# Fitting an antibody to cytidine deaminase

The surface of cytidine deaminase covered by this antibody Fv spans the start of an N-terminal helix, several strands and their neighbouring loops, with a mix of nonpolar and charged side chains. Every structure and binding outcome here is a computational prediction, not a measurement.

Target sequence: MTESDRKTPIDALFDAAGSVRERAHAPYSRFRVGAAVIDETGALHTGCNVENAAYPEGICAEAAAIAAMVASGGRRIRAIAVIGSGAAMTTPCGGCRQRIREFADADTRIHLHDPATDSRHSLSLEELLPLAFGPANLKDEIR

Starting antibody: VH: EVQLQESGTELVKPGASVKISCKASGYTDSDDAMHWVKQRPEQGLEWIGYIRPSNGIKKYNEKFKVKATLTADQSSSTAYMQLNSLTSEDSAVYFCKRDDGRTRYIDYWGQGTTLTVSS VL: DIELTQSPSSLSASLGGKVTITCKASQDIFSIDGWYQHKPGKGPRLLIHYTSKLTPGIPSRFRGSGSGRDYSFSISNLEGGDIATYYCLQVFLVPTFGGGTKLEIK

In silico complex, binder last:
């Protein structure tokens, strides 16, 4: 490995997700999740899970990162990384896969970390949510 | 059909300022970022920055952070780029560029504004 | 900054032939966001997006591929209208363009 190796966009994405994960509010499960999103302009947005004593009112890390993106004017996800705090690879739950779909295409890369092998995985949104319901299902005029 | 209309060709003196406009027509979504790109033969295409007309959020390439000021008027669907303290190195063609918010994989470019900085 | 080294900087080919242009990133990137055709007096035209996806209305004789640091773009069955300068673009962190490839057709 050369000393001239540079930090990659993938490294920056995982670093941001890992850093924000440590800020999670997870007193009930103690399972912290961080997410980082790169939007269509290259801007980076982060979010972590925010649990609620009324469990259905919790917010997943992916939803929080997407909300930050939209609030800043971003409208498309070019890439997203999700990092949990458990021993198994954390993937987006089904609901968050659908939330990602709203701002992404079938081949958008979802970046995950497997702590058991200390390895990174890149999966398409289609692999995680095949035949997804998306904006095209509601827009007859899109050609 | 979405079109981007840039202001006309400019001939200016060193040290002056210029403001280039880019008006979107046929456009139905004001949330798309308007990007600006500089073209010179030896340097190719360089990204200057973007502005989102709907909320005024902007980002600059550090190389252009002092040189360029991006503004927008959402109500007229027009974005502006002001270039200050002009030198001959600012002589270039400047493009505005915008993505199609409805289709995510189409973009639109203006025809370019030729700026010549000459004494 | 991520540099995109585009090769060759110029090339000459025959009508009906095939050319390949490469774009090498200085570090891993997620994709080449776009391959653009640029003719004097006009704005650039997006041909391929997200490494390999053909823009609507663009003929399939234009192709893109690649991953990591190594990306390529090809034009088959060259036509006179293909005389142009071609650029690759990536948009992660700070958007950057390749240096361009000027295509001549004999």
């Amino acid at each position: 490995m050369t000393e001239s190796d540079r930090k990659t966009p993938i490294d920056a994405l995982f670093d941001a997700a890992g850093s924000v994960r440590e800020r999670a509010h997870a007193p009930y499960s103690r399972f912290r999740v961080g997410a980082a999103v790169i939007d269509e302009t290259g801007a980076l947005h982060t979010g972590c899970n925010v649990e609620n004593a009324a469990y259905p009112e919790g917010i997943c890390a992916e939803a929080a990162a997407i909300a930050a993106m939209v609030a800043s004017g971003g409208r498309r996800i070019r890439a997203i990384a999700v990092i949990g705090s458990g021993a198994a690879m954390t993937t987006p739950c089904g609901g968050c896969r659908q939330r990602i779909r709203e701002f992404a295409d079938a081949d958008t890369r979802i970046h995950l970390h497997d702590p058991a092998t200390d390895s990174r995985h890149s999966l398409s949104l289609e692999e995680l949510l095949p035949l997804a319901f998306g904006p095209a299902n509601l827009k007859d005029e899109i050609r | 059909e979405v079109q981007l209309q840039e202001s006309g060709t400019e001939l200016v003196k060193p040290g002056a300022s210029v403001k280039i406009s880019c008006k979107a027509s046929g456009y139905t979504d004001s949330d798309d970022a308007m990007h600006w790109v500089k073209q010179r033969p030896e340097q190719g295409l360089e990204w200057i920055g973007y502005i989102r007309p709907s909320n005024g959020i902007k980002k600059y390439n550090e190389k252009f952070k002092v040189k360029a000021t991006l503004t927008a008027d959402q109500s007229s669907s027009t974005a502006y780029m002001q270039l200050n303290s002009l030198t001959s190195e600012d002589s270039a063609v400047y493009f505005c560029k915008r993505d199609d918010g409805r289709t995510r994989y189409i973009d639109y470019w203006g025809q370019g504004t030729t700026l010549t900085v000459s004494s | 900054d991520i540099e995109l080294t585009q090769s060759p900087s110029s090339l000459s080919a025959s009508l009906g032939g095939k050319v390949t242009i490469t774009c090498k990133a200085s570090q891993d990137i997620f994709s080449i966001d776009g391959w653009y055709q640029h003719k004097p007096g006009k704005g650039p035209r997006l041909l391929i997006h997200y490494t390999s996806k053909l823009t609507p209305g663009i003929p399939s004789r234009f192709r893109g591929s690649g991953s990591g640091r190594d990306y390529s773009f090809s034009i088959s069955n060259l036509e006179g209208g293909d005389i142009a300068t071609y650029y690759c673009l990536q948009v992660f962190l700070v958007p950057t363009f390749g240096g361009g490839t000027k295509l001549e057709i004999k």

Antibody residues carry H: for the heavy chain or L: for the light chain, while target residues have no prefix. Numbering runs sequentially along each chain rather than following an antibody scheme. Each variant is built on the incumbent, the best design so far.

## 1. H:Y50G

Q: Relative to the starting design, would H:Y50G be expected to raise or lower binding?

A: Lower it, most likely. H:Y50, in CDR-H2, rests against the target's loop residue T41 and hydrogen-bonds to it. Glycine removes both ring and hydroxyl, and the variant has no reliably modelled binding position. This swap alone cannot say which loss matters. The tyrosine stays.

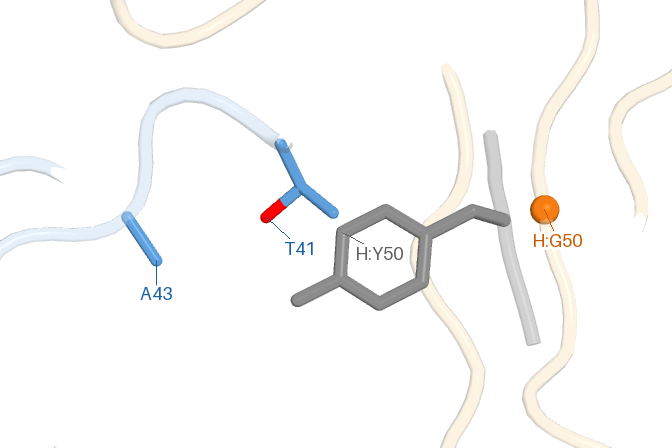
H:Y50G beside target T41 and A43, with the old side chain gray, the new residue orange and the target's residues blue. Throughout, dashed lines are the polar contacts of just the one model drawn; a bond that most other predictions lack is treated as absent in the text.

## 2. L:F30R

Q: Does L:F30R help or hurt predicted binding?

A: It hurts. L:F30, in CDR-L1, lies on a largely nonpolar patch formed by P9, I10, L13, I38, A79 and H111. With arginine, the complex cannot be modelled with confidence. The target's R78 and R109 are nearby, so repulsion between positive charges is a plausible cause. The incumbent stands.

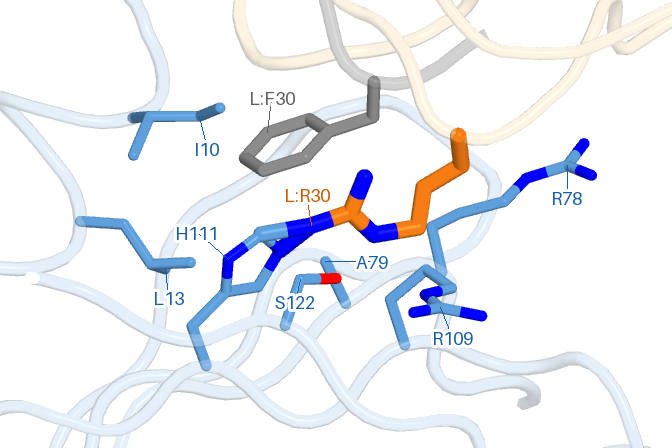
L:F30R among target I10, L13, R78, R109 and H111.

## 3. H:Y50F

Q: What verdict would you give H:Y50F for binding the target?

A: Neutral; predicted binding is about flat. Phenylalanine gives up the hydrogen bond to T41 but still leans on that residue, and a backbone hydrogen bond appears between L:L93 and G42. Set beside the glycine result, this suggests that the ring matters more than the hydroxyl. The swap is not kept.

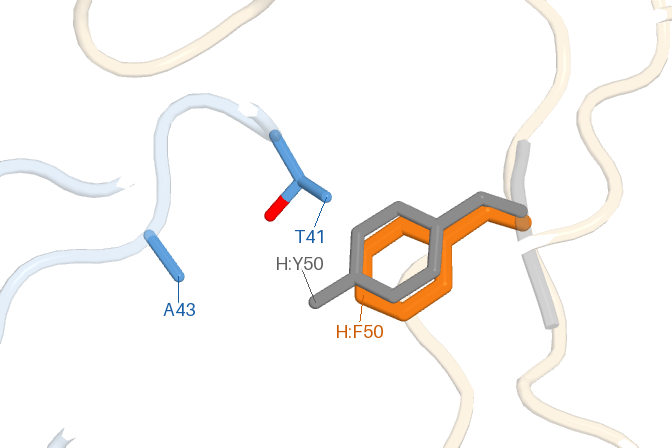
H:Y50F with target T41 and A43.

## 4. L:F30K

Q: Is modelled binding worse or better with L:F30K?

A: Worse. Lysine replaces the ring that covers the nonpolar patch, and no dependable bound arrangement emerges. Like arginine, it brings a long, positive side chain toward R78 and R109, which supports the idea of a charge mismatch. The starting design remains the incumbent.

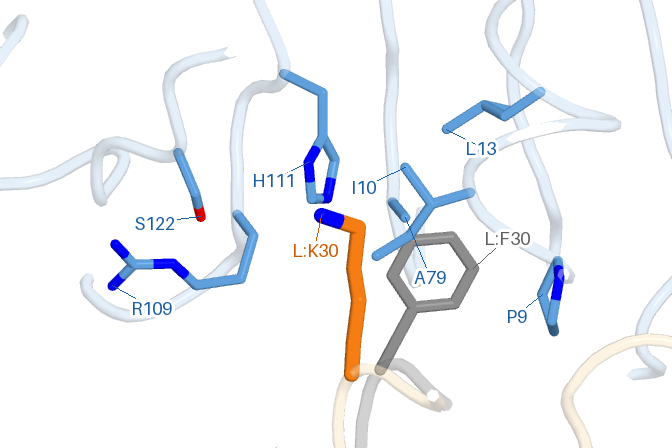
L:F30K laid onto the earlier design's pose, with target P9, I10, L13, R109 and H111.

## 5. L:V91N

Q: Claim: the L:V91N variant and the incumbent bind about equally. True or false?

A: False; the variant is predicted to bind better. In CDR-L3, valine only grazes E40, T41, G42 and R78. Asparagine hydrogen-bonds to the backbone of E40, while its own backbone bonds to R78, so an amide seems to suit these polar surroundings.

Elsewhere, L:L93 trades its contact with P9 for a backbone bond to G42, and R76 loses its salt bridge to H:D99 and its bond to the H:R104 backbone. This variant becomes the incumbent.

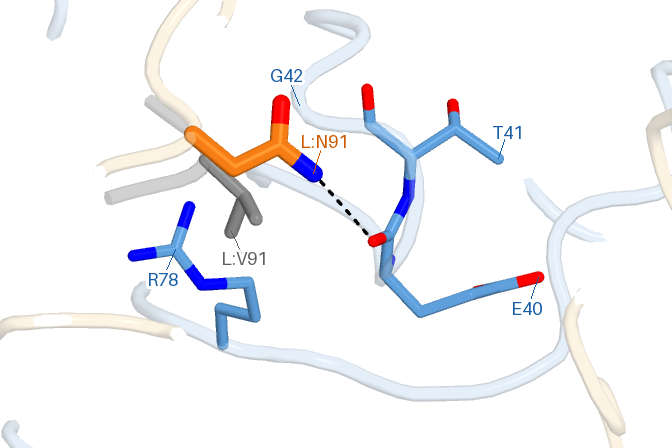
L:V91N near target E40, T41, G42 and R78.

## 6. H:R52T

Q: Relative to the incumbent, would H:R52T be expected to raise or lower binding?

A: Lower it, most likely, and by a wide margin. H:R52, in CDR-H2, forms salt bridges with D39 and E40, hydrogen-bonds to the backbone of S72 and G73, and lies against G73. Threonine is probably too short to link these stretches, and it has no charge to offer the acids. Its placement on the target is uncertain, and arginine stays.

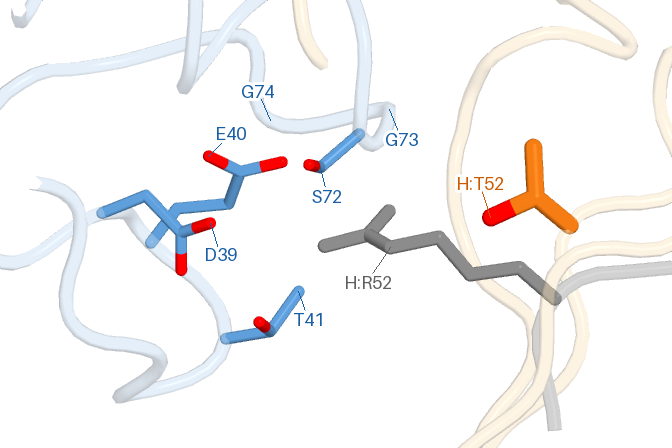
H:R52T with target D39, E40, S72 and G73.

## 7. L:D33G

Q: Does L:D33G help or hurt predicted binding?

A: Neither. This CDR-L1 aspartate forms a salt bridge with R78, whereas glycine makes no lasting contact. Around it, L:I32 meets R78, H:K59 bonds to the G42 backbone, L:F30 exchanges P9 and L13 for S122, and L:Q27 loses its bond to the T8 backbone. Either the salt bridge contributes little or the new contacts compensate. The swap is set aside.

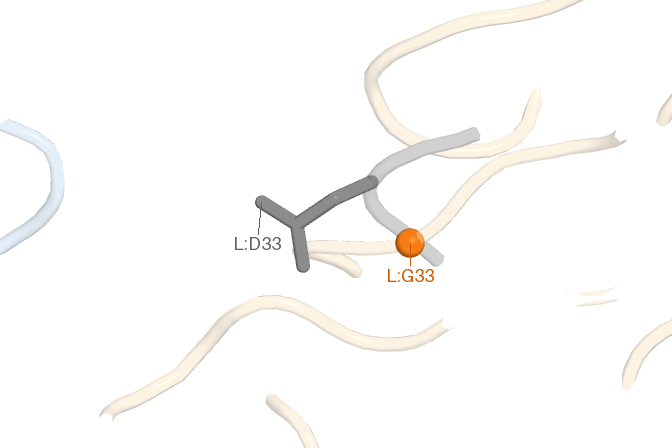
L:D33G, with the old binder laid onto the new pose and no target residue close enough to draw.

## 8. L:F30D

Q: What verdict would you give L:F30D?

A: Favourable; computed binding goes up. Aspartate gives up the ring's broad nonpolar contact, but forms a salt bridge with R78, sits against R109 and H111, and hydrogen-bonds to H111. Since arginine and lysine both fare worse here, the basic rim of this patch appears to reward negative charge.

The L:S31 backbone also bonds to R78, L:Y50 meets D107 and L:F92 reaches I10. Hydrogen bonds from H:Y105 to D105, L:Q27 to T8 and L:L93 to G42 disappear. The swap joins L:V91N in the incumbent.

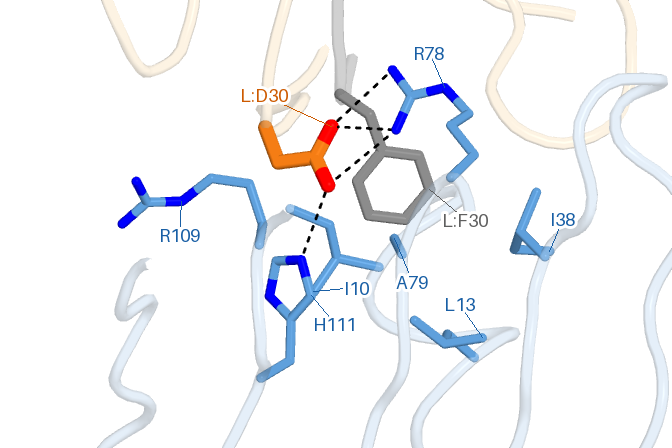
L:F30D among target I10, I38, R78, R109 and H111.

## 9. H:G101S

Q: Is predicted binding worse or better with H:G101S?

A: Neither; it is essentially unchanged. This CDR-H3 glycine only brushes R75 and R76, and serine only brushes R75. The added hydroxyl apparently finds no useful partner, and glycine is retained.

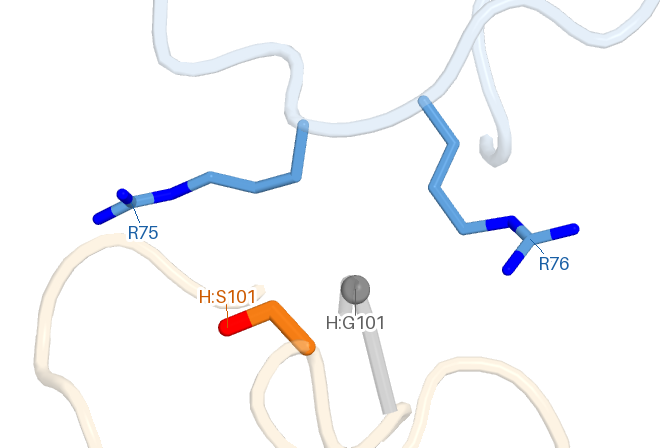
H:G101S beside target R75 and R76.

## 10. H:Y50S

Q: Claim: the H:Y50S variant and the incumbent bind about equally. True or false?

A: False; the variant is expected to bind worse. Serine keeps a hydroxyl but loses tyrosine's hold on T41. R78 also loses its contacts with L:N91 and L:F92, although it gains L:Y50, and H:K59 bonds to the G42 backbone. Together, glycine, phenylalanine and serine suggest that this position needs the reach of a ring. Tyrosine stays.

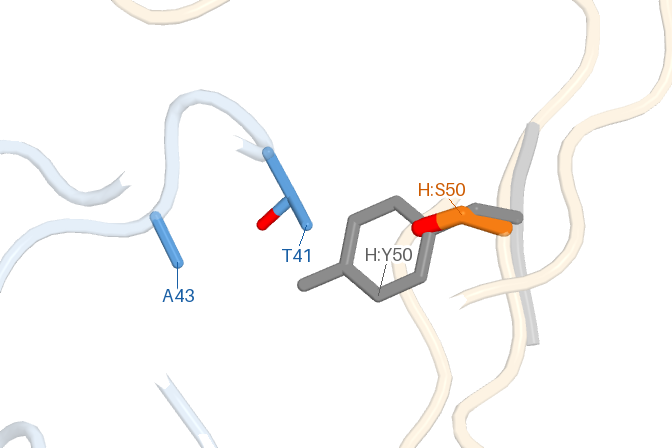
H:Y50S with target T41 and A43.

## 11. L:S31L

Q: Would L:S31L be expected to raise or lower binding relative to the incumbent?

A: Raise it, most likely. Leucine keeps this CDR-L1 position's backbone hydrogen bond to R78 and adds packing against that residue. Arginine has a hydrocarbon stem, which may explain why a nonpolar neighbour suits it.

The L:I29 backbone now bonds to R78 too, L:N91 bonds to the T41 backbone, and L:K53 meets D105. Meanwhile, L:D30 loses its R78 salt bridge and its packing against H111, and L:Y50 leaves D107. The swap is carried forward.

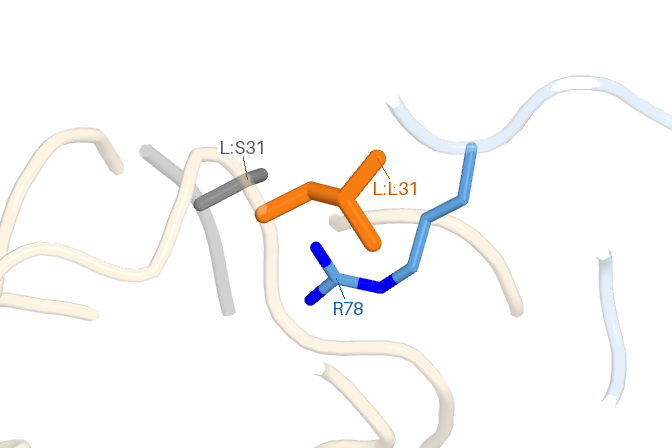
L:S31L beside target R78.

## 12. H:D99E + L:D33N

Q: Does H:D99E + L:D33N help or hurt modelled binding?

A: It hurts. In the incumbent, H:D99 of CDR-H3 sits near the similarly charged E40; the longer glutamate forms a salt bridge with R76. At L:33, asparagine replaces the packing and salt bridge to R78 with a hydrogen bond. L:N91 gains a hydrogen bond to R78, but loses the one its backbone makes there and its link to T41, while L:K53 leaves D105.

A looser hold on R78 could be responsible, yet removing the L:D33 side chain is tolerated in variant 7. Neither swap can be blamed alone, and both are dropped.

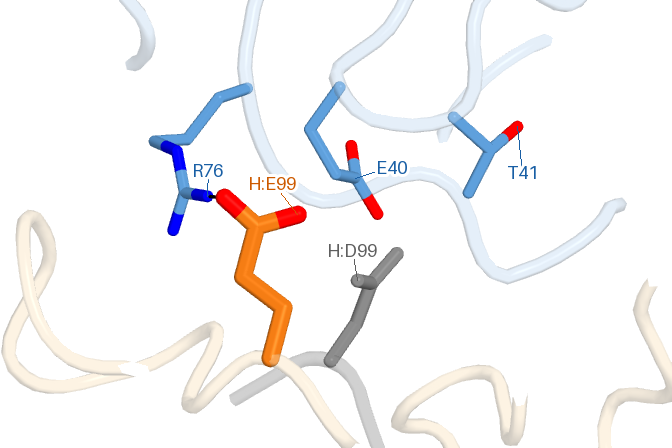
H:D99E with target E40, T41 and R76.

## 13. H:D99Q + L:P95S

Q: What verdict would you give H:D99Q + L:P95S?

A: Favourable; predicted binding rises. Glutamine removes the negative charge beside E40, rests against that residue and hydrogen-bonds to its backbone. In CDR-L3, serine just skims T41, where proline has no consistent target contact. L:D28 meets I10 and L:L93 regains its backbone bond to G42, while L:N91 loses its bonds to E40 and T41, and H:D29 loses a salt bridge with R75.

Relief of repulsion is a reasonable explanation, but replacing proline may also reshape the loop, and neither swap is tested alone. Both enter the incumbent.

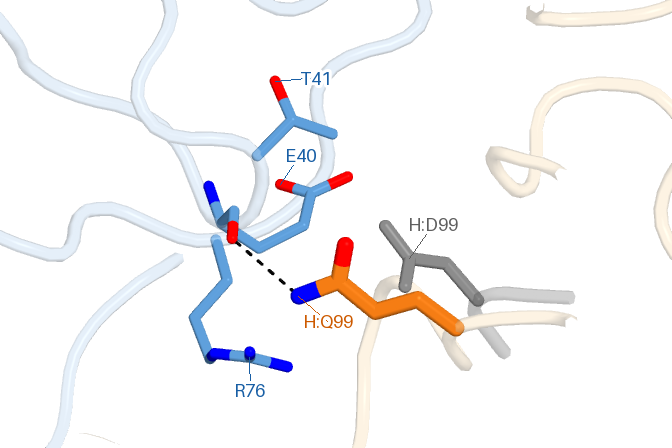
H:D99Q with target E40, T41 and R76.

## 14. H:G101S

Q: On this incumbent, is computed binding worse or better with H:G101S?

A: Neither; it stays about level. The glycine backbone now hydrogen-bonds to R76, and serine exchanges that bond for contact with R75, which H:D31 no longer leans on. R76 instead engages the H:R104 backbone, L:H49 and L:Y50. The gains and losses seem to cancel, and glycine remains.

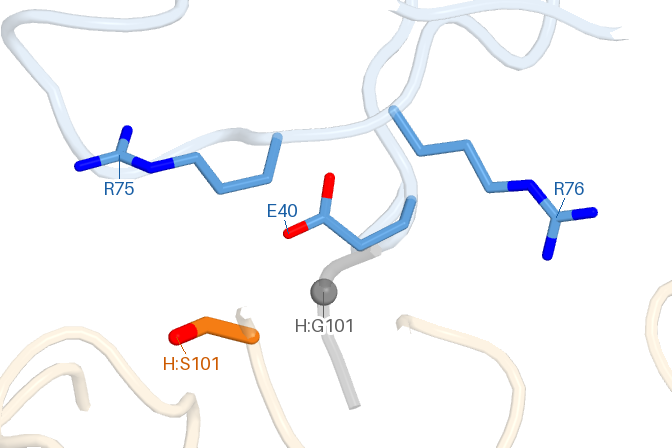
H:G101S near target E40, R75 and R76.

## What this target wants from a binder

The best design is variant 13, which carries H:D99Q + L:F30D + L:S31L + L:V91N + L:P95S. It is predicted to bind far better than the start, with a confidently modelled interface.

Final sequence: VH: EVQLQESGTELVKPGASVKISCKASGYTDSDDAMHWVKQRPEQGLEWIGYIRPSNGIKKYNEKFKVKATLTADQSSSTAYMQLNSLTSEDSAVYFCKRQDGRTRYIDYWGQGTTLTVSS VL: DIELTQSPSSLSASLGGKVTITCKASQDIDLIDGWYQHKPGKGPRLLIHYTSKLTPGIPSRFRGSGSGRDYSFSISNLEGGDIATYYCLQNFLVSTFGGGTKLEIK

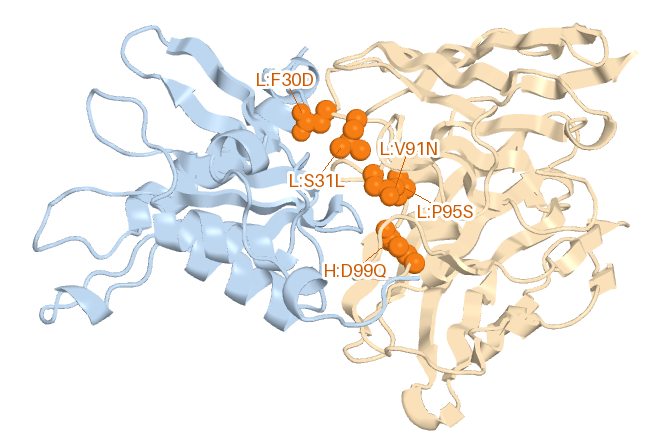
The final complex, with the target pale blue, the antibody pale orange and the side chains that differ from the start as orange spheres.

Around D39, E40 and T41, the predictions favour arginine at H:52 to pair with the acids and an aromatic ring at H:50 to cover the threonine. Neutral amides suit this area too: asparagine at L:91, and glutamine at H:99, tested only alongside serine at L:95.

Around R78, R109 and H111, they favour aspartate at L:30 and leucine at L:31, with the CDR-L1 backbone hydrogen-bonding to R78. L:F92 and L:L93 cover the nonpolar surface at P9 and I38, though no swap tests them. H:101 tolerates serine, and L:33 tolerates glycine in the setting tried.

The predictions argue against positive charge at L:30, small residues at H:50, the pairing H:D99E + L:D33N and, most strongly, giving up the arginine at H:52 for threonine.